# Mutating a minibinder against a response regulatory domain-containing protein

The target was a response regulatory domain-containing protein from Alphaproteobacteria.

Target sequence: MSDFFVVGPDQIVAQDLADAIRANEQQARVTVFRSPQEAIEALDALQPMAVILHREPEGFANTALGKLLAAGAVPHGFLSMSERDDREFVLASPFTEATVEELLRGLLGQGIGAGGDPRVGTGPETLEPLHQPE

Starting minibinder: MSEKDKETLKEIEKLIDKLLEISDPDDESMTIVLKVLKGKIRALIYLPDNEEKKKKEFLKSAKKIVKRFINVKPEYRDIPEEILNKLNKIQ

Predicted complex (target, then binder):
Amino acid sequence: MSDFFVVGPDQIVAQDLADAIRANEQQARVTVFRSPQEAIEALDALQPMAVILHREPEGFANTALGKLLAAGAVPHGFLSMSERDDREFVLASPFTEATVEELLRGLLGQGIGAGGDPRVGTGPETLEPLHQPE
Amino acid sequence: MSEKDKETLKEIEKLIDKLLEISDPDDESMTIVLKVLKGKIRALIYLPDNEEKKKKEFLKSAKKIVKRFINVKPEYRDIPEEILNKLNKIQ
């Protein structure tokens, strides 16, 4: 059973997002929380694989939930109200099953330890084992 | 999607704007739902016709959102029911 959290002020949009998550993750259990505090109270018991927050990302890192997700290395992303959004781990509105799949793939690919694939944009150091690229 | 369907979608957008206008401005949840719904309707109108899979998803999702809205906010029933009836006519 894979646990996912959706945290947002509105149940209707949260259920729409939960439906898209379940379309992509056959074994998913999605729990919807209307407040960050409810999600905090459930973190230890449910240990979600990822959290999606219906809010803009600015300022989230300084919230209680943001600090807890960071401390626990819990992947998280955001559903923005923007129609176009190229920020990493931010889902534009409206979303599709495909854009949710892309978000989840990115979030779950962040795995701890060897989660990073060396061939995926590994930061600014551009080690170039590239004298053999074609 | 036909020009007739796009005209119907534009009528739906106007109905959503009417709901936004009469809604309680302090009801953050309602405002968010209506803005998300409006975004899906605008996507149905303006996305290229070769994005049929996306449009089908948005139509299905929009219908679900409106049905849920009717249940949660029964005091606005007439306008959301009109929206749903119009959505059900979209091919």

All structures and binding effects described here were computed, and none was measured.

1. The S29G/I65S variant looked, in prediction, like a far worse binder than the starting design. Binder S29, on helix 2, had hydrogen-bonded to target D10, and binder I65, on helix 3, had rested against target I12. The smaller replacements presumably gave up both contacts, but no reliable complex emerged, and I could not separate the two effects.

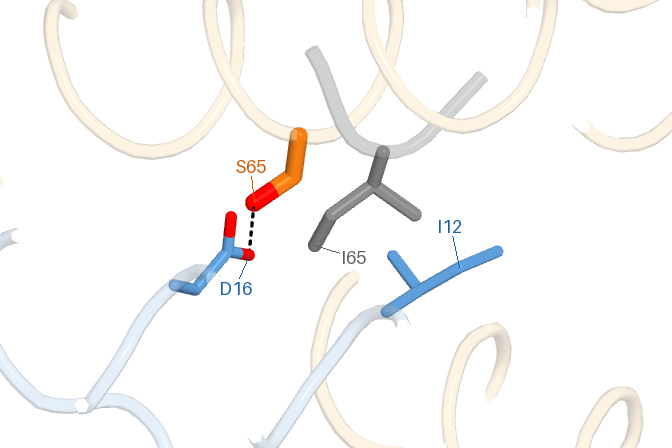
Binder mutation I65S near target I12 and D16, with the old side chain gray, the new one orange and target residues blue. Here and below, any dashes link polar atoms that lie close in one sampled model; the text counts only contacts that most of the models share.

2. Honestly, the E57Y mutant looked like a large step backward in predicted binding. Binder E57 had lain against target T96 and E97, hydrogen-bonding to the latter's backbone despite their like charges. The tyrosine variant could not be placed confidently, perhaps because the bulky ring could not reproduce that bond.

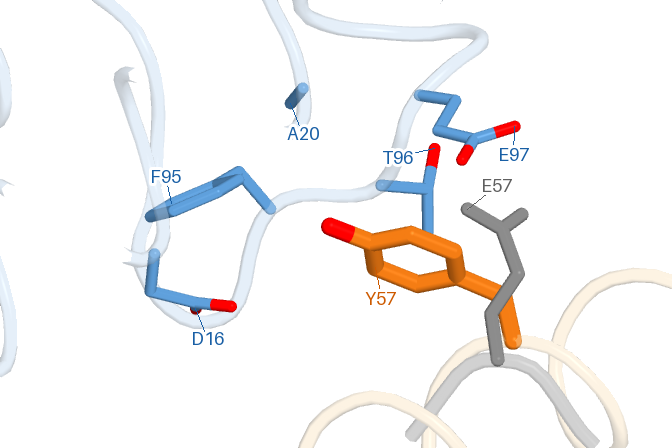
E57Y beside target F95, T96 and E97.

3. As for R68E/V72I, the binder ended up with weaker predicted binding. Both positions still touched target I12, but glutamate lost the arginine's contact with target Q15 and its salt bridge to target D19. Binder K54 also came off target T96. I suspected the charge reversal near an aspartate, though neither mutation was tried alone.

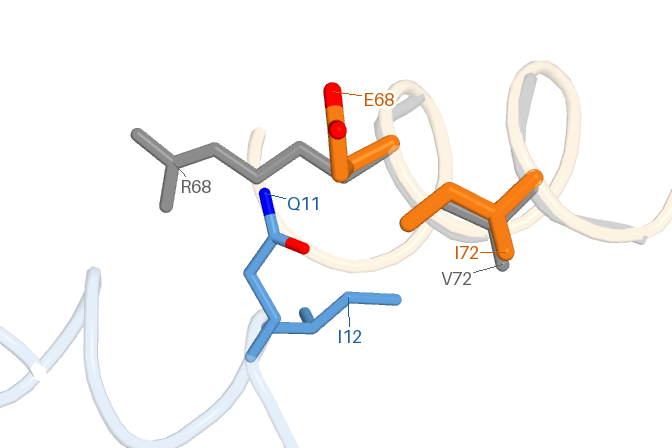
R68E/V72I near target Q11 and I12, with the old binder laid onto the new pose.

4. According to the structural model, F58I sharply decreased binding to the target. The binder's phenylalanine had covered target P94 and T96, and isoleucine gave no dependable pose. A side chain branching so close to the backbone may have fitted this target loop poorly.

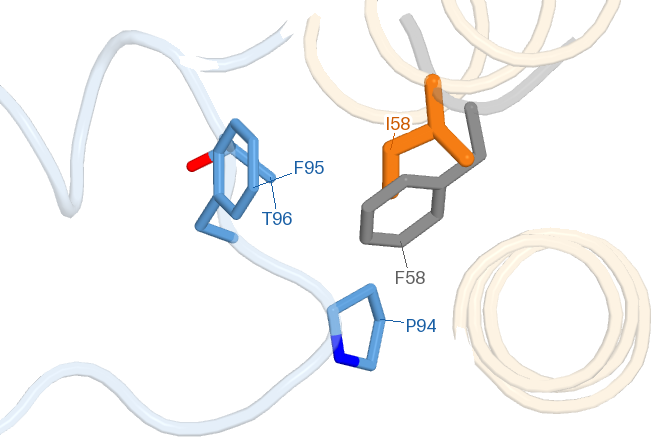
F58I beside target P94, F95 and T96.

5. After K40L/F58W, the binder was predicted to hold the target far more loosely than the starting design did. Leucine could not keep binder K40's salt bridge to target D16, while tryptophan added bulk where binder F58 had met target P94 and T96. Either could explain why no convincing complex was found.

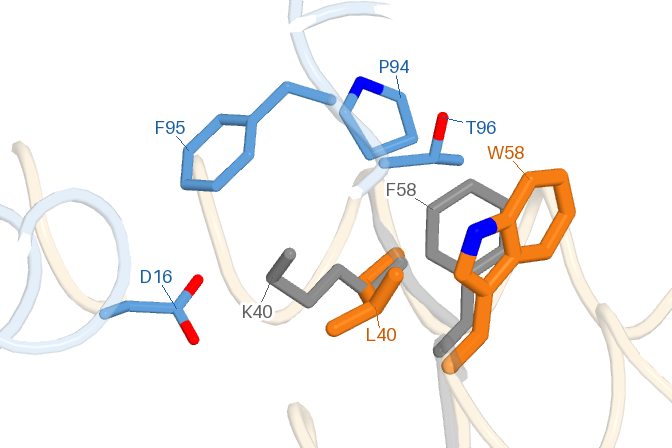
K40L/F58W laid onto the earlier design's pose, near target D16, P94 and T96.

6. The V36F variant looked like a far better binder than the starting design in the model. Binder V36 had touched target V13 and M81. Phenylalanine kept the first, gave up the second and reached target D16, S93 and F95. The ring probably filled space that valine could not span, and V36F was carried forward.

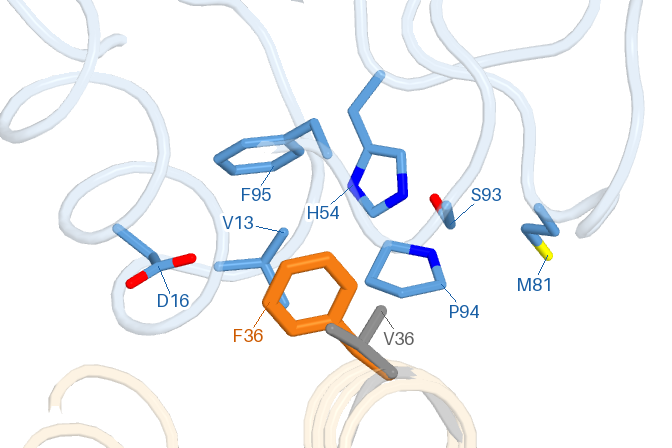
V36F among target V13, D16, M81, S93 and F95.

7. The L37D/R68K mutant was predicted to be a big step backward. Binder L37 had made no lasting target contact, whereas binder R68 had lain along target I12 and Q15 and paired with target D19. The new pose was unreliable. Aspartate may have disturbed the binder's own packing, or lysine may have been an inadequate substitute despite its charge.

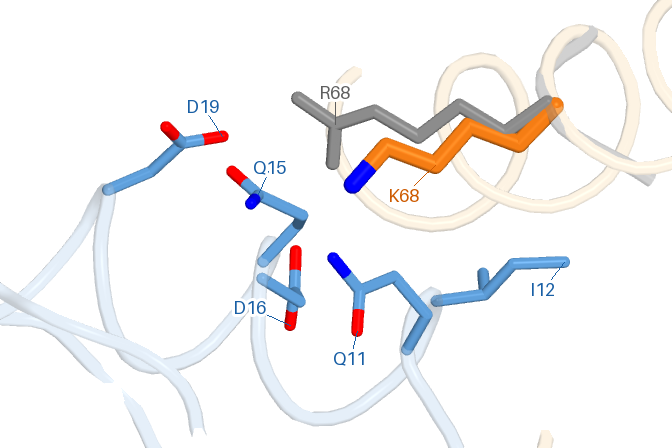
R68K laid onto the earlier design's pose, near target I12, Q15 and D19.

8. As for S29N, the modelled binder ended up binding worse than the best design so far. Asparagine still touched target D10, but exchanged the serine's hydrogen bond to that residue for one to the backbone of target P9. The bond to the aspartate seemed the more valuable.

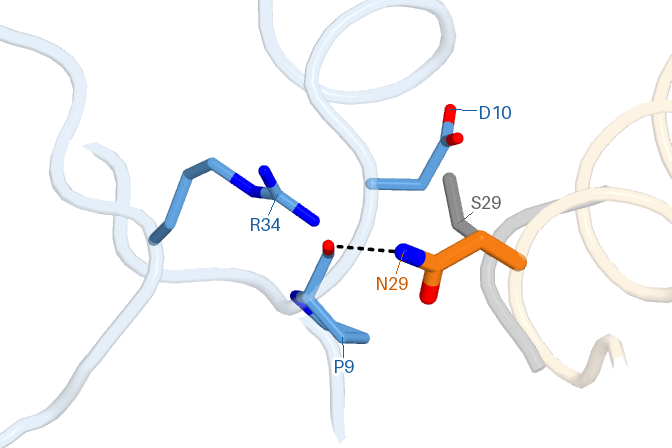
S29N near target P9, D10 and R34.

9. According to the model, V33F increased binding to the target. Valine had contacted target D10 and I12, while the ring lay on target I12 and V13, plausibly a better hydrophobic match. Binder E28 also gained a contact with target P9. In exchange, binder F36 left target S93, binder V72 left target I12, and binder S61 lost its hydrogen bond to target D16. V33F/V36F became the best design so far.

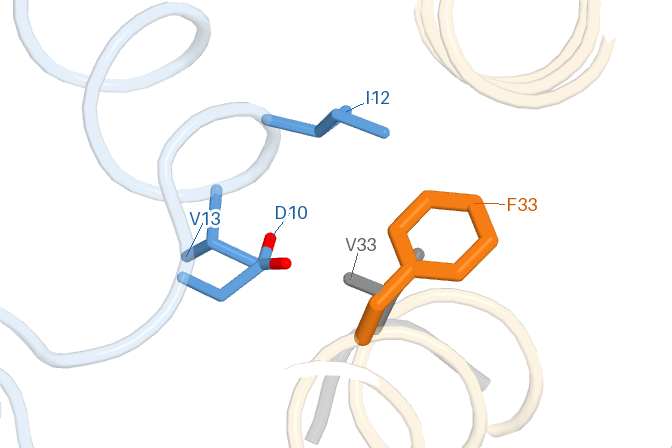
V33F beside target D10, I12 and V13.

10. After R42V/K54T, the binder was expected to hold on about as tightly as the best design so far. Binder R42 had only grazed target E83, and valine made no consistent contact. Threonine merely brushed target T96, where binder K54 had rested. Neither contact seemed essential here, and the mutations were not kept.

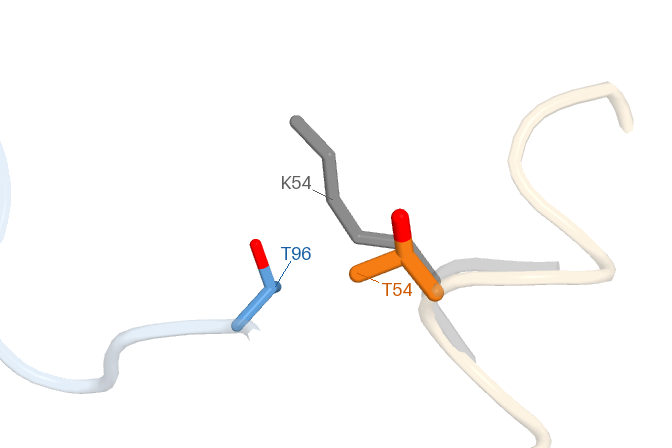
K54T beside target T96.

11. The E57Q variant looked, by computation, like a far worse binder than the best design so far. Glutamine removed the like-charge pairing with target E97, but lost the backbone hydrogen bond and hardly reached target T96 or E97. Binder S61 regained its bond to target D16, evidently without compensating. The carboxylate, a stronger hydrogen-bond acceptor than the amide, was probably worth the repulsion.

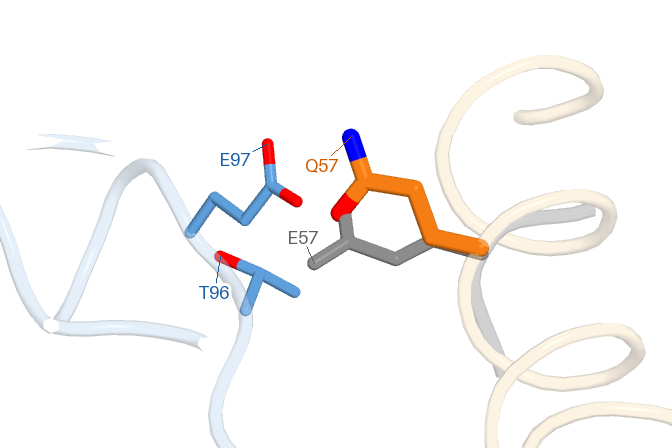
E57Q beside target T96 and E97.

12. Frankly, the R68F mutant looked like a major setback for predicted binding. Binder R68 had combined contact with target I12 and a salt bridge to target D19. No trustworthy pose remained, and I inferred that a hydrophobic ring could not make up for the missing charge pair.

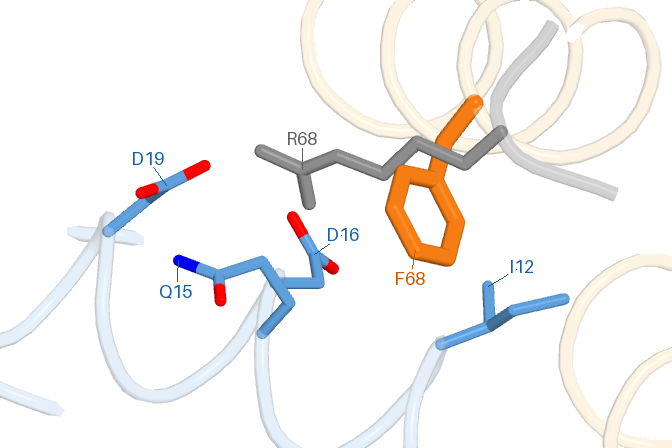
R68F near target I12, Q15 and D19.

13. With F33Y, the binder ended up with far weaker computed binding. Binder F33 had sat on target I12 and V13, and adding a hydroxyl left the complex poorly defined. That polar group may have been costly to bury, or simply had no room.

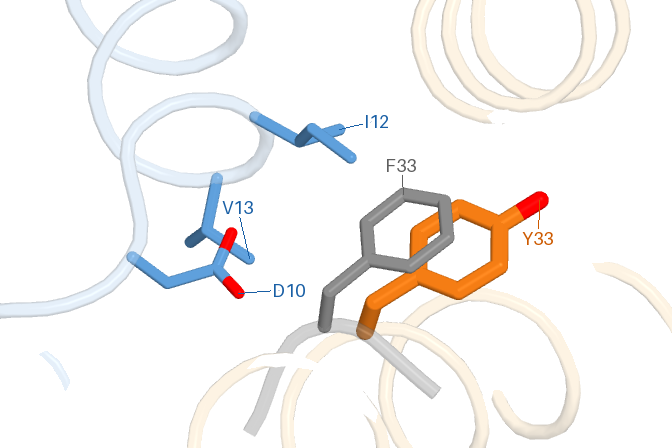
F33Y beside target D10, I12 and V13.

14. According to the structural model, F33Y/R42E greatly decreased binding, with no credible pose. Tyrosine again replaced the ring lying on target I12 and V13, while glutamate put a negative charge where binder R42 had skimmed target E83. Since F33Y alone had been so damaging, this said little about R42E.

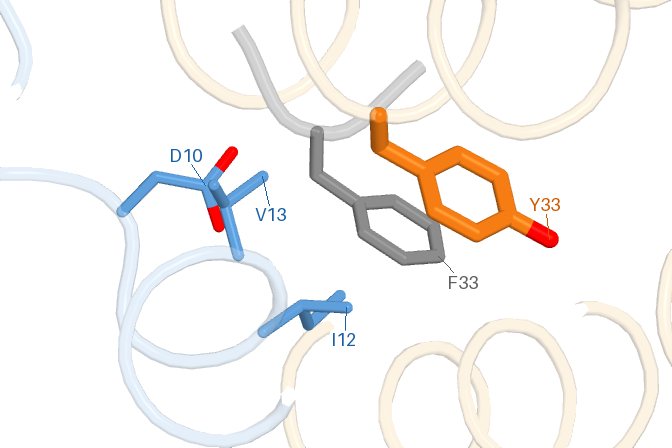
F33Y in the double mutant, near target D10, I12 and V13.

15. After F36D/E57K, the binder's predicted hold was far looser than that of the best design so far, and its placement was uncertain. Aspartate replaced the ring that had met target V13, D16 and F95, and lysine replaced the carboxylate bonded to the backbone of target E97. Any attraction between lysine and that target glutamate was apparently insufficient.

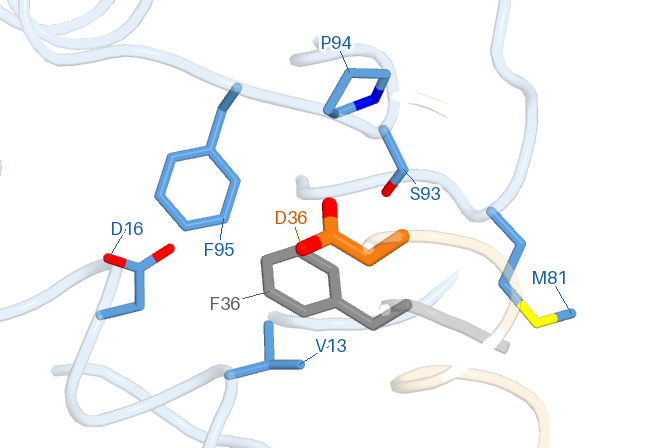
F36D among target V13, D16 and F95.

16. The F36N variant looked like a much poorer binder in the model. Asparagine kept contact with target V13 but lost target D16 and F95, although binder S61 recovered its hydrogen bond to target D16. This single mutation supported the idea that the site favored a large nonpolar side chain.

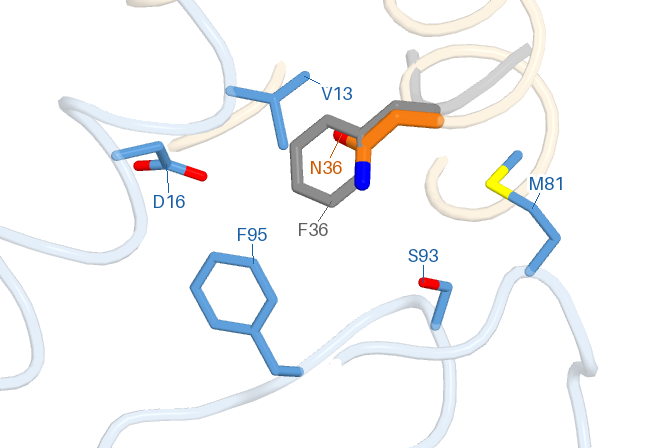
F36N among target V13, D16 and F95.

17. Honestly, the F58L/A62S mutant looked like an improvement in predicted binding. Leucine stayed on target P94 but gave up the phenylalanine's contact with target T96, and binder position 62 had no persistent target contact before or after. The contacts did not explain the gain, and neither mutation could be credited alone. Both were carried forward.

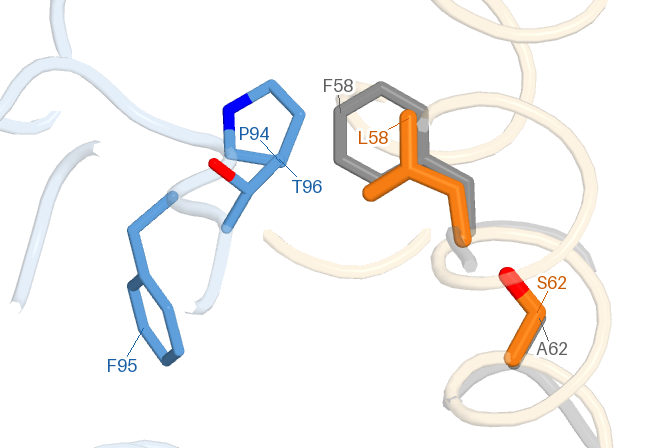
F58L/A62S near target P94, F95 and T96.

18. As for E57H, the modelled binder ended up binding far worse than the best design so far. Histidine lost the glutamate's contact with target T96 and its hydrogen bond to the backbone of target E97, which it now only grazed. This again suggested that the carboxylate anchored this part of the interface.

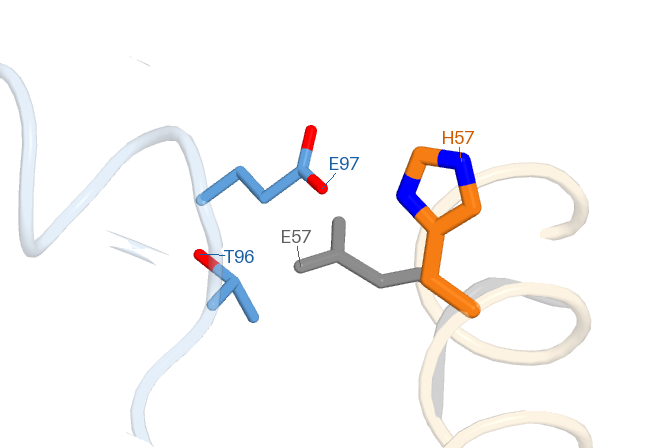
E57H beside target T96 and E97.

The best design overall carried V33F/V36F/F58L/A62S. Its interface was modelled with confidence, and it was predicted to bind far better than the starting design.

Final sequence: MSEKDKETLKEIEKLIDKLLEISDPDDESMTIFLKFLKGKIRALIYLPDNEEKKKKELLKSSKKIVKRFINVKPEYRDIPEEILNKLNKIQ

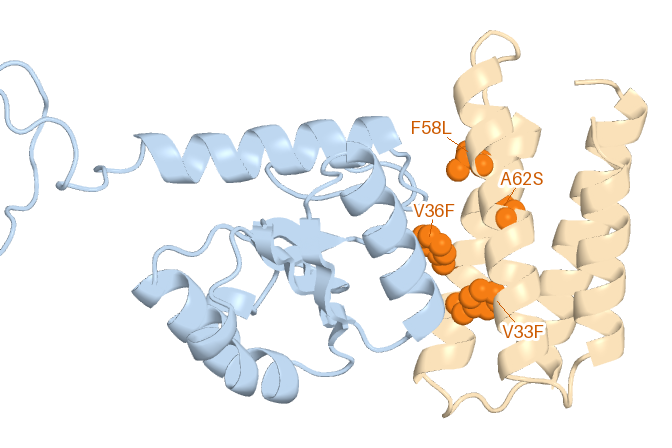
The final complex, with the target pale blue, the binder pale orange and side chains that differ from the start as orange spheres.

Against this target, the predictions favored a hydrophobic center with polar anchors around it. On binder helix 2, that meant phenylalanine at position 33, against target I12, and at 36, against target V13, D16 and F95. On helix 3, binder I65, F69 and V72 also gathered around target I12, though none was tested alone. Binder position 58 covered target P94 as phenylalanine or, better, as leucine accompanied by S62.

The favored anchors were binder S29 for target D10, binder E57 for the backbone of target E97, and binder R68 for target D19. In the final model, binder K40, R42 and K64 added salt bridges to target D16, E83 and D19, respectively, but their individual worth was not established. The predictions argued against asparagine at binder position 29, tyrosine at 33, small polar residues at 36, isoleucine at 58 and giving up R68. They also disfavored every replacement tried for binder E57, however awkward its charge looked beside the target's glutamate.